# Engineering a nanobody against a DUF2249 protein

The target is a bacterial DUF2249 domain-containing protein.

Target sequence: MSDSENLDVRQLVPMQRHSTIFSTWQGLAPGKSFVLINDHDPKPLYYQFDAEHTGKFTWDYLESGPETWRVRIGKTANA

Starting nanobody, numbered sequentially along the chain: QVQLQESGGGLVQAGGSLRLSCAASGRNFRISEMGWFRQAPGKEREFVAAVYSIGGFTYNADSVKGRFTISRDNAKNTVSLQMNSLKPEDTAVYYCAATAADDDTLRYELYWGQGTQVTVSS

Here is the predicted structure of the unmutated complex.
């Protein structure tokens, strides 16, 4: 299985990270996902997704710090 | 679309304080986070501080921790930056920034204000 869909935002300035992440998610085909790689817990982003895209996204922590955080963020198949 | 208007810049002696403010305006928009960047002559624009709309979590660049405090009034879509213990190295144009989207599209983009000059004299 190819999983070449990593989005590493650690080199982006902080306020550019959320817009980049949202844009990447909006461009996903239904049922697809990418792995966010961040240097801190992206929990505030989860709250924004939950408020604005309830039931249309998936969120699975793959690595929970302390230095590297990895979250698989997906778009549901019928979203 | 979102427009950002800064205020509060000026000239201050080292060790002094300033409070910057920024108001977001427009129709049919929402904001994910607001914050501040700065750019000194001959240097790249650098991040200063930001605050999220949901949860109110704030974060700051290391260079200003303990001296600058960001706060936000969600009801008015405004953000303020309290700058204490100012140093000549803080001299820069300070830019308000917001990550905002049109309510209809929810496509977030980064918006910038026009900048306000802060000059700290020794």
């Amino acid at each position: 299985m190819s999983d070449s869909e990593n989005l590493d935002v650690r080199q982006l300035v902080p306020m550019q990270r959320h817009s980049t992440i949202f844009s990447t998610w909006q461009g996903l085909a239904p049922g697809k996902s990418f792995v966010l790689i961040n240097d801190h817990d992206p929990k505030p982003l989860y709250y924004q997704f939950d408020a604005e895209h309830t039931g249309k996204f998936t969120w699975d922590y793959l690595e929970s710090g302390p230095e590297t955080w990895r979250v698989r963020i997906g778009k549901t198949a019928n979203a | 679309q979102v427009q950002l208007q800064e205020s509060g810049g000026g000239l201050v002696q080292a060790g002094g304080s300033l409070r910057l403010s920024c108001a977001a305006s427009g129709r049919n928009f929402r904001i994910s986070e607001m914050g501040w960047f700065r750019q000194a002559p001959g240097k790249e624009r650098e991040f200063v501080a930001a605050v999220y709309s949901i949860g109110g979590f704030t974060y700051n660049a290391d260079s200003v921790k303990g001296r600058f405090t960001i706060s936000r009034d969600n009801a008015k879509n405004t953000v303020s930056l309290q700058m204490n213990s100012l140093k000549p190295e803080d001299t820069a144009v300070y830019y308000c920034a917001a990550t905002a989207a049109d309510d209809d599209t929810l496509r977030y983009e980064l918006y910038w204000g026009q900048g306000t000059q802060v000059t700290v004299s020794s």

Every structure and every effect on binding described here is a computer prediction, not a measurement.

## CDR1 and CDR3 near target His18 and Phe22

The first variant combines S32I and T99L. Ser32, in the binder's CDR1, only grazes target His18, Phe22 and Gln48, while Thr99 in CDR3 hydrogen-bonds to the backbone of target Met15. The variant ranks higher than the start and becomes the working design.

Ile32 now rests against target Phe22, Gln48 and Glu52, and Leu99 against His18 and Ser19. The added packing probably outweighs the loss of hydrogen bonds from binder Thr99, Thr105 and Tyr108, although neither mutation can be credited alone.

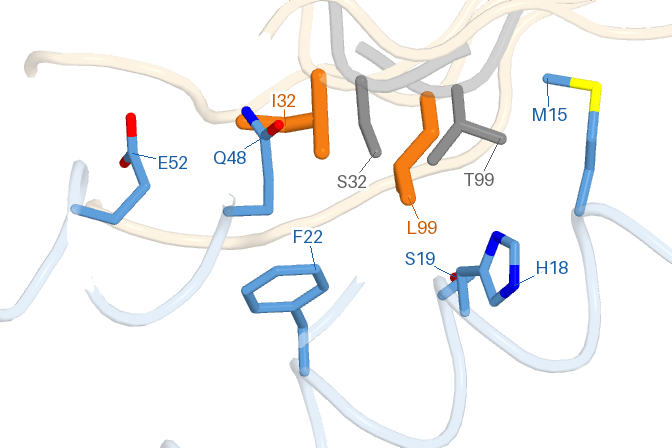
S32I and T99L, with old side chains in gray, new ones in orange, and target Met15, His18, Ser19, Phe22, Gln48 and Glu52 in blue. Here and below, any dashes link polar atoms that lie close in one sampled model; some don't hold up in repeat predictions, and the text doesn't count them.

## Around target Met15 and Gln48

Next come G35L and I54F. Binder Gly35 lies just within reach of target Met15. Ile54, in CDR2, packs against target Tyr47, Gln48 and Ala51, and its backbone hydrogen-bonds to Gln48. This variant ranks far lower and is discarded. No reliable complex is predicted, so crowding by either larger side chain is only a possible explanation.

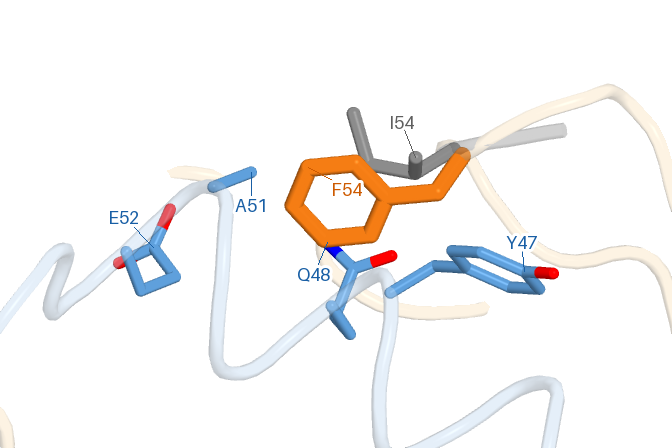
I54F, overlaid on the working design's pose, beside target Tyr47, Gln48, Ala51 and Glu52.

G35M changes the same glycine, this time with S53Q, which replaces a binder serine hydrogen-bonded to target Gln48. The pair is expected to reduce affinity sharply and is dropped. Again the binding mode is uncertain. Both of these variants add bulk at position 35, hinting that there is little room there.

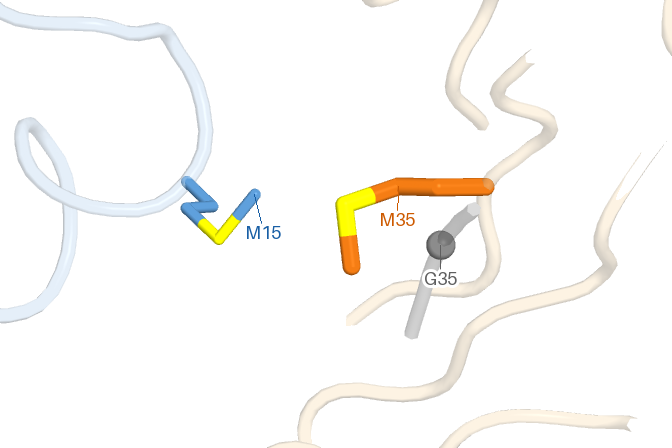
G35M beside target Met15.

I54V shortens the binder side chain lying on target Tyr47, Gln48 and Ala51, and L106G removes one that only brushes target Gln26. The variant ranks better, and both mutations join the working design. Val54 keeps the isoleucine's contacts, the Gly106 backbone hydrogen-bonds to Gln26, and binder Tyr52 gains packing against Gln48. The deleted atoms were apparently dispensable, and glycine may let CDR3 settle more comfortably.

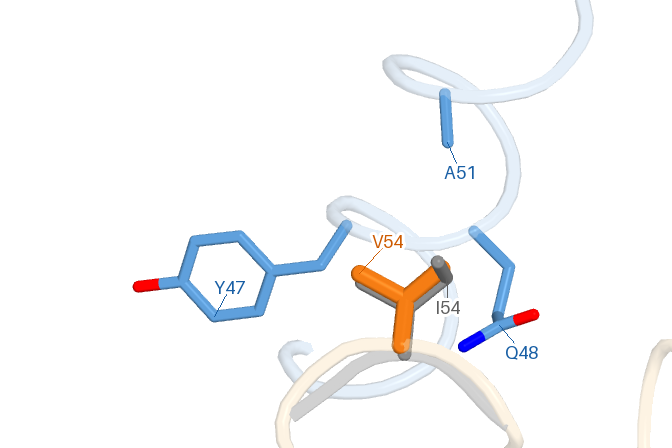
I54V with target Tyr47, Gln48 and Ala51.

## The surface around target His18

I32F is paired with Y52S. Binder Ile32 contacts target Phe22, Gln48 and Glu52, while binder Tyr52 covers target His18, Pro44, Leu45 and Gln48 and hydrogen-bonds to the histidine. The result is expected to be a much weaker binder and is set aside. It cannot be placed on the target with confidence. Phenylalanine may be too large for its site, serine may leave a hollow, or both.

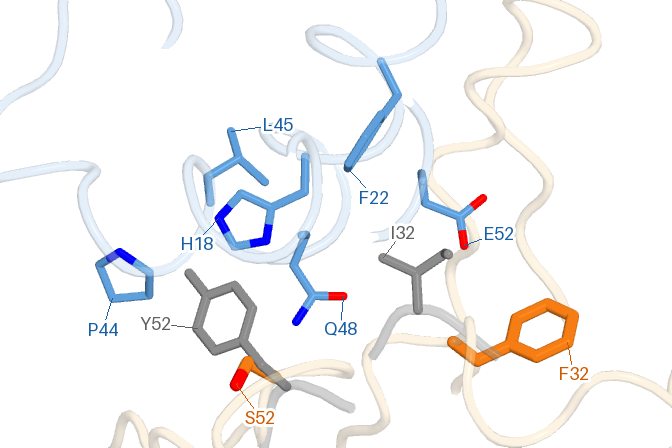
I32F and Y52S, overlaid on the working design's pose, among target His18, Phe22, Pro44, Leu45, Gln48 and Glu52.

I32T puts a polar group at the same Ile32 site, and E33Y replaces a binder glutamate that lies against target Met15 and hydrogen-bonds to His18. The variant ranks far worse, so the working design stands.

Yet Thr32 keeps its packing partners and adds a hydrogen bond to target Glu52, while Tyr33 contacts Met15 and His18 and bonds to the Met15 backbone. These contacts do not explain the result. In general, a new hydrogen bond need not repay the cost of taking polar groups out of water.

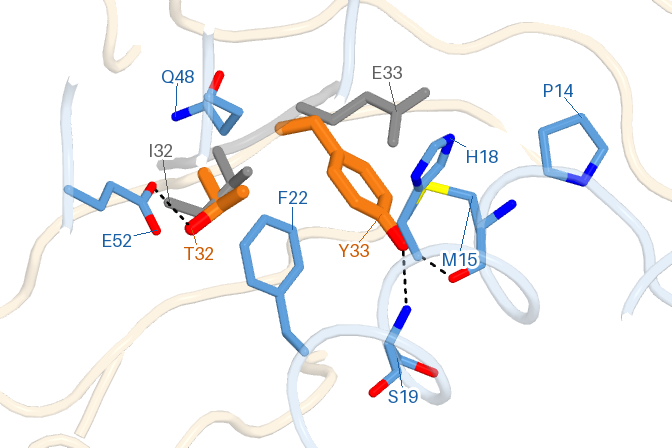
I32T and E33Y near target Met15, His18, Phe22, Gln48 and Glu52.

A50W and Y59M alter a binder alanine that touches target Met15 and a tyrosine that leans on target Pro14 and His18. Predicted affinity falls steeply, and neither is kept. There is no dependable pose to inspect, but tryptophan could overfill the space beside Met15, and methionine lacks the flat ring that stacks well against proline.

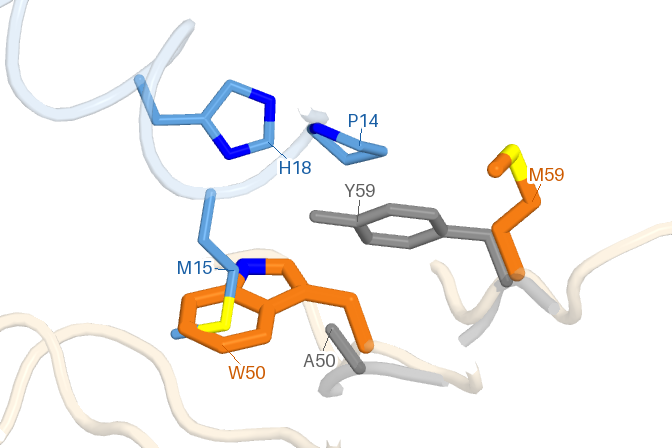
A50W and Y59M, overlaid on the working design's pose, with target Pro14, Met15 and His18.

## CDR3 against target Phe22

R107Y and Y108F change neighbors in CDR3. Arg107 makes only glancing contact with target Gln26, whereas Tyr108 packs against target Phe22 and Gln26 and hydrogen-bonds to target His53. Ranking far below the working design, the variant is rejected.

Tyr107 now lies on Gln26, but Phe108 retains only Phe22. Without a hydroxyl it cannot make the bond to His53, a plausible cost, though removing the charge at 107 may also matter.

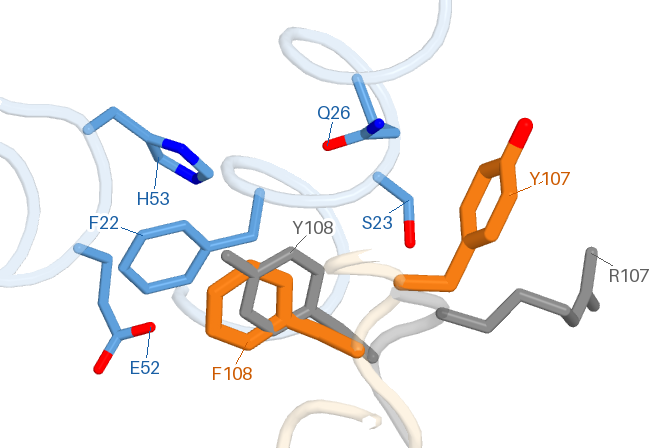
R107Y and Y108F with target Phe22, Gln26, Glu52 and His53.

S53G removes the binder hydroxyl that bonds to target Gln48, while Y108K exchanges the ring on target Phe22 and Gln26 for a flexible, charged chain. This variant ranks lower and is not adopted. Lys108 reaches Phe22, hydrogen-bonds to target His53 and forms a salt bridge with target Glu52, but Gly53 scarcely meets Gln48. The new charge pair seems insufficient to offset the lost ring and serine bond.

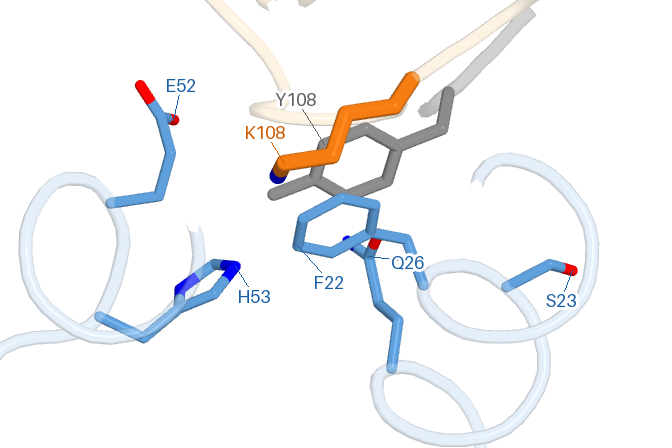
Y108K with target Phe22, Gln26, Glu52 and His53.

L99Y and Y108W enlarge the binder leucine on target His18 and Ser19 and the tyrosine on target Phe22. Together they are expected to reduce affinity greatly, and both are dropped. Tyr99 keeps the leucine's partners. Trp108 contacts target Phe22, Gln48 and Glu52 but makes no bond to His53. Binder Ile32 meanwhile loses Phe22 and Glu52, suggesting that the larger ring displaces a useful neighbor.

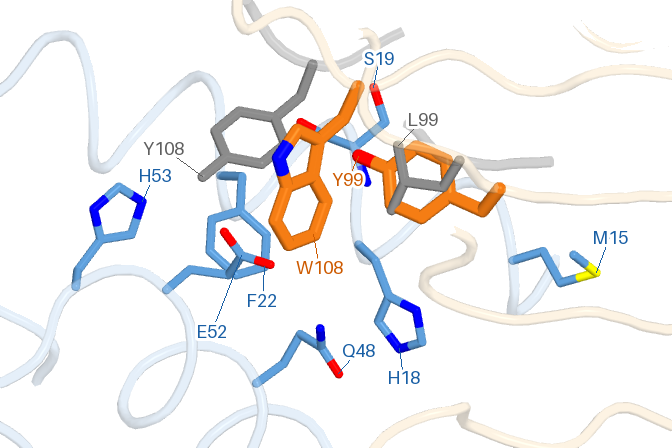
L99Y and Y108W among target His18, Ser19, Phe22, Gln48, Glu52 and His53.

F57Y adds a hydroxyl to the binder ring that covers target Pro44 and Tyr47, and Y108Q offers an amide in place of the tyrosine bonded to target His53. The variant ranks much worse and goes no further. Tyr57 makes the same contacts as phenylalanine, whereas Gln108 holds only target Phe22. Losing Gln26 and His53 is the likelier cause.

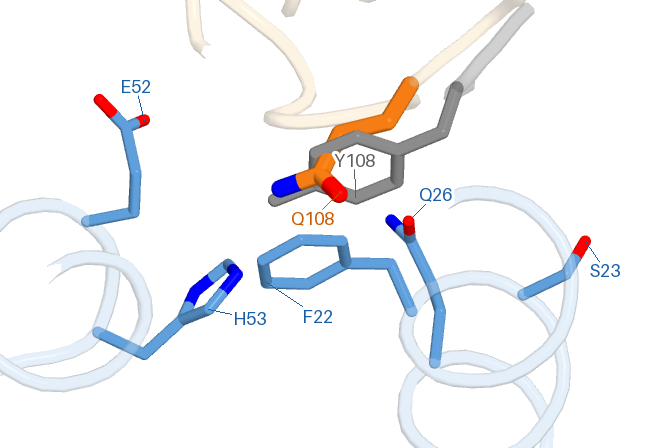
Y108Q with target Phe22, Gln26, Glu52 and His53.

## The binder residues surrounding target Pro14 and Met15

A97F and L110G redistribute bulk between binder residues that both touch target Met15. A far weaker binder is expected, so the working design is retained. Phe97 and binder Trp112 contact the methionine, but Gly110 hardly reaches it, and binder Glu33 and Ala50 lose it. A large residue on one side of this pocket apparently cannot replace a wall removed from another.

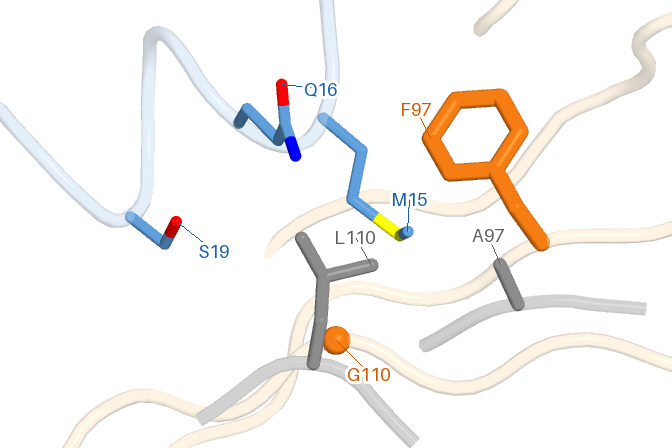
A97F and L110G around target Met15, Gln16 and Ser19.

Y59K and Y108R introduce positive charges in place of two binder tyrosines, the first on target Pro14 and His18, the second on Phe22, Gln26 and His53. The pair ranks far lower and is discarded.

Lys59 keeps only Pro14, while Arg108 touches Phe22 and forms a salt bridge with target Glu52. Binder Ile32 loses Phe22 and Glu52, and binder Ser53 loses its bond to target Gln48. Once more, a salt bridge appears to be poor compensation for disrupted packing.

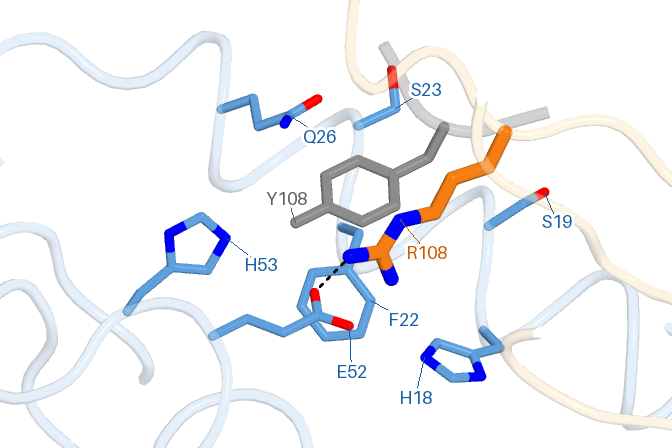
Y108R near target Phe22, Gln26, Glu52 and His53.

S53M replaces the binder serine bonded to target Gln48, and A98P changes a CDR3 alanine at the edge of target Met15. Expected affinity drops markedly, and neither mutation is carried forward. The prediction gives no trustworthy arrangement of the complex. Proline may distort the backbone at the base of CDR3, and methionine is ill suited to reproduce the serine's hydrogen bond.

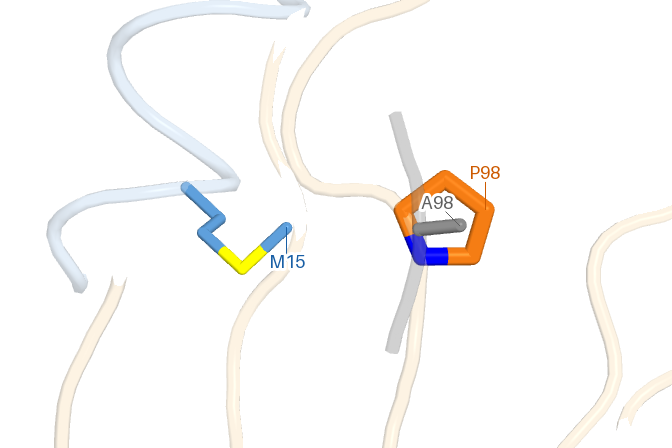
A98P, overlaid on the working design's pose, beside target Met15.

## Between target Phe22 and the Gln48 helix

I32S and V54I restore two starting residues. Binder Ile32 currently packs against target Phe22, Gln48 and Glu52, and Val54 against target Tyr47, Gln48 and Ala51. The variant ranks far worse, leaving the working design unchanged. Ser32 hydrogen-bonds to Glu52 but gives up the packing, while Ile54 keeps its packing without the backbone bond to Gln48. The lost nonpolar contact at 32 probably matters, although this pair does not isolate it.

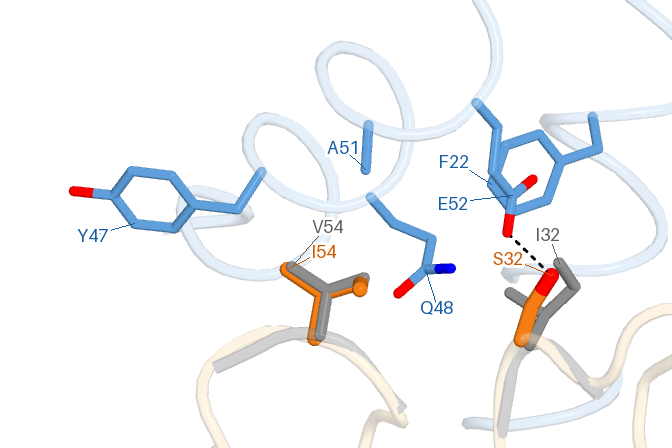
I32S and V54I with target Phe22, Tyr47, Gln48, Ala51 and Glu52.

Y52M replaces the binder tyrosine that bonds to target His18 and also covers Pro44, Leu45 and Gln48. It comes with A101R, at a CDR3 position that just skims target Glu52. The combination is expected to enhance affinity and becomes the working design.

Met52 contacts only Leu45 and Gln48, and Arg101 lies against target His53. Elsewhere, binder Phe47 gains target Val13, and binder Leu110 gains target Ser19. Flexible methionine may let the surfaces seat more closely, or the arginine may supply the benefit.

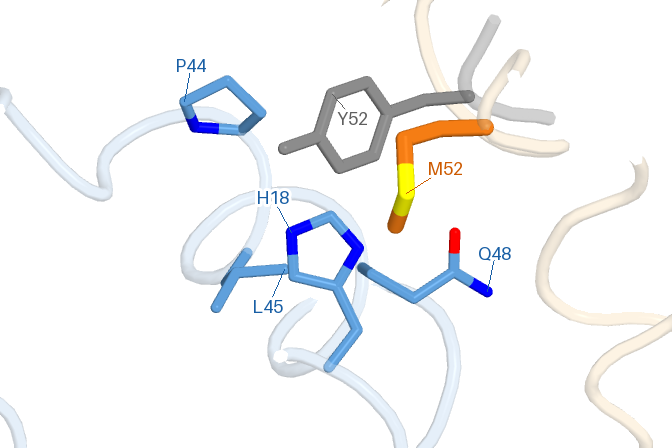
Y52M with target His18, Pro44, Leu45 and Gln48.

L99G strips away the binder side chain on target His18 and Ser19, while Y108R replaces the tyrosine on Phe22, Gln26 and His53. Against the new working design, this variant ranks much lower and is rejected. Gly99 makes only faint contact with target Met15, Arg108 keeps only Phe22, and binder Ile32 loses Phe22. Thinner packing along this target helix is the probable reason.

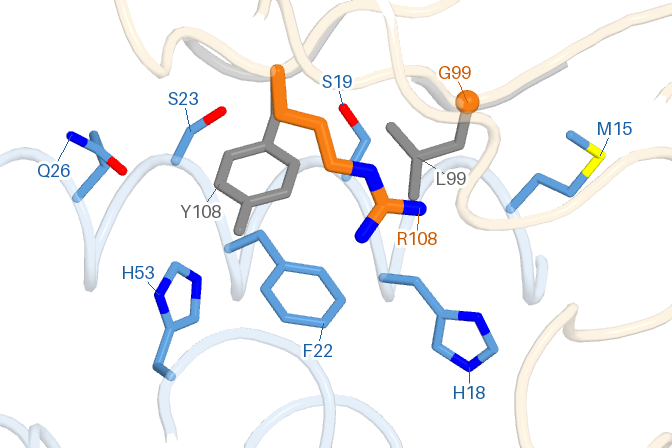
L99G and Y108R near target Met15, His18, Ser19, Phe22, Gln26 and His53.

V54I lengthens the binder valine on target Tyr47, Gln48 and Ala51, and R101F replaces the arginine on target His53. The ranking is essentially unchanged, and the working design stays. Ile54 preserves the valine's contacts, including the backbone bond. Phe101 leaves His53 and only grazes target Gln26, to which the binder's Gly106 backbone gains a hydrogen bond. Arginine therefore seems inessential at 101, although opposing effects could cancel.

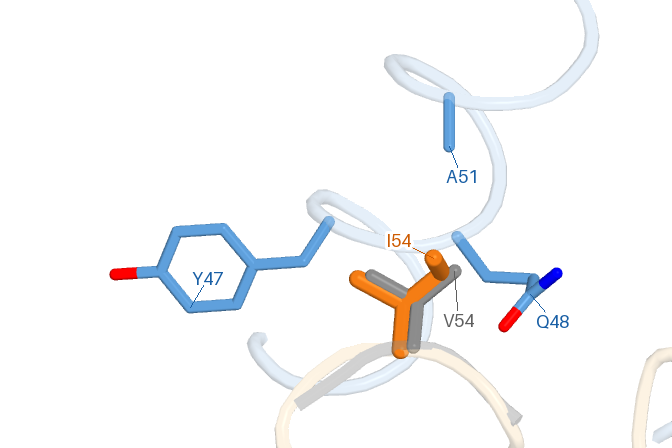
V54I with target Tyr47, Gln48 and Ala51.

S53Q and V54Q put glutamines at adjacent CDR2 positions, where serine bonds to target Gln48 and valine rests on Tyr47, Gln48 and Ala51. The variant ranks about level with the working design and does not replace it. Gln53 maintains the hydrogen bond, and Gln54 both the packing and the backbone bond, which probably explains the tolerance. This points toward G35M as the problem in the earlier variant containing S53Q, though the surrounding sequence has since changed.

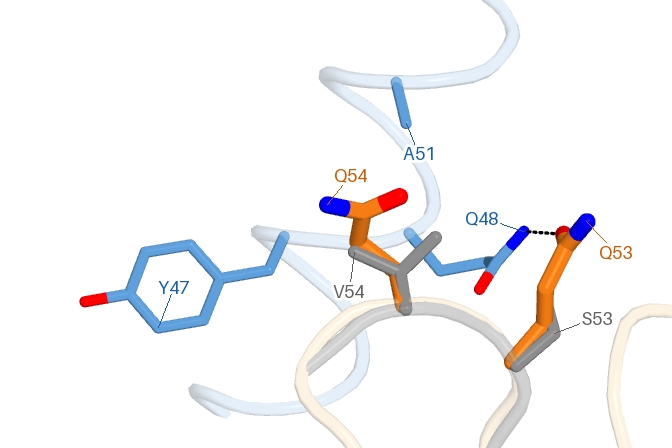
S53Q and V54Q with target Tyr47, Gln48 and Ala51.

## The whole interface

The best design carries S32I, Y52M, I54V, T99L, A101R and L106G. It ranks far higher than the starting nanobody, and its interface is predicted with confidence.

Final sequence: QVQLQESGGGLVQAGGSLRLSCAASGRNFRIIEMGWFRQAPGKEREFVAAVMSVGGFTYNADSVKGRFTISRDNAKNTVSLQMNSLKPEDTAVYYCAALARDDDTGRYELYWGQGTQVTVSS

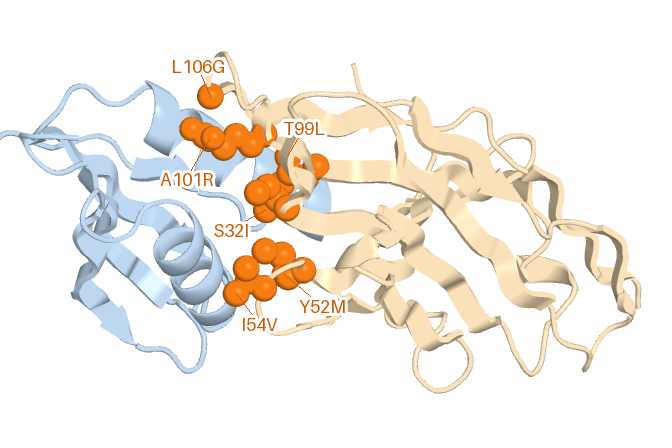
The final complex, with the target in pale blue, the binder in pale orange and the side chains that differ from the start as orange spheres.

Because the mutations come in pairs, preferences at single positions remain inferences. The predictions favor medium-sized aliphatic side chains against the target's helices: Ile32 on Phe22, Gln48 and Glu52, and Leu99 on His18 and Ser19. They also favor tyrosine at binder position 108, which combines packing on target Phe22 and Gln26 with a hydrogen bond to His53. Every variant replacing it ranks lower, whether the substitute is aromatic, polar or charged.

Around target Met15, the favored pocket combines small binder residues (Gly35, Ala50 and Ala97) with larger walls (Glu33, Phe37 and Leu110). Nearby, Glu33 hydrogen-bonds to target His18, and binder Phe47 and Tyr59 cover target Pro14.

CDR2 allows more freedom. Methionine serves at 52, a hydrogen-bonding serine or glutamine at 53, and valine, isoleucine or glutamine at 54, with the backbone bond to target Gln48 preserved.

The predictions argue against adding bulk to the Met15 pocket, placing proline at the base of CDR3, shrinking the side chains at 32, 99 or 110, and trading established packing for an extra hydrogen bond or salt bridge.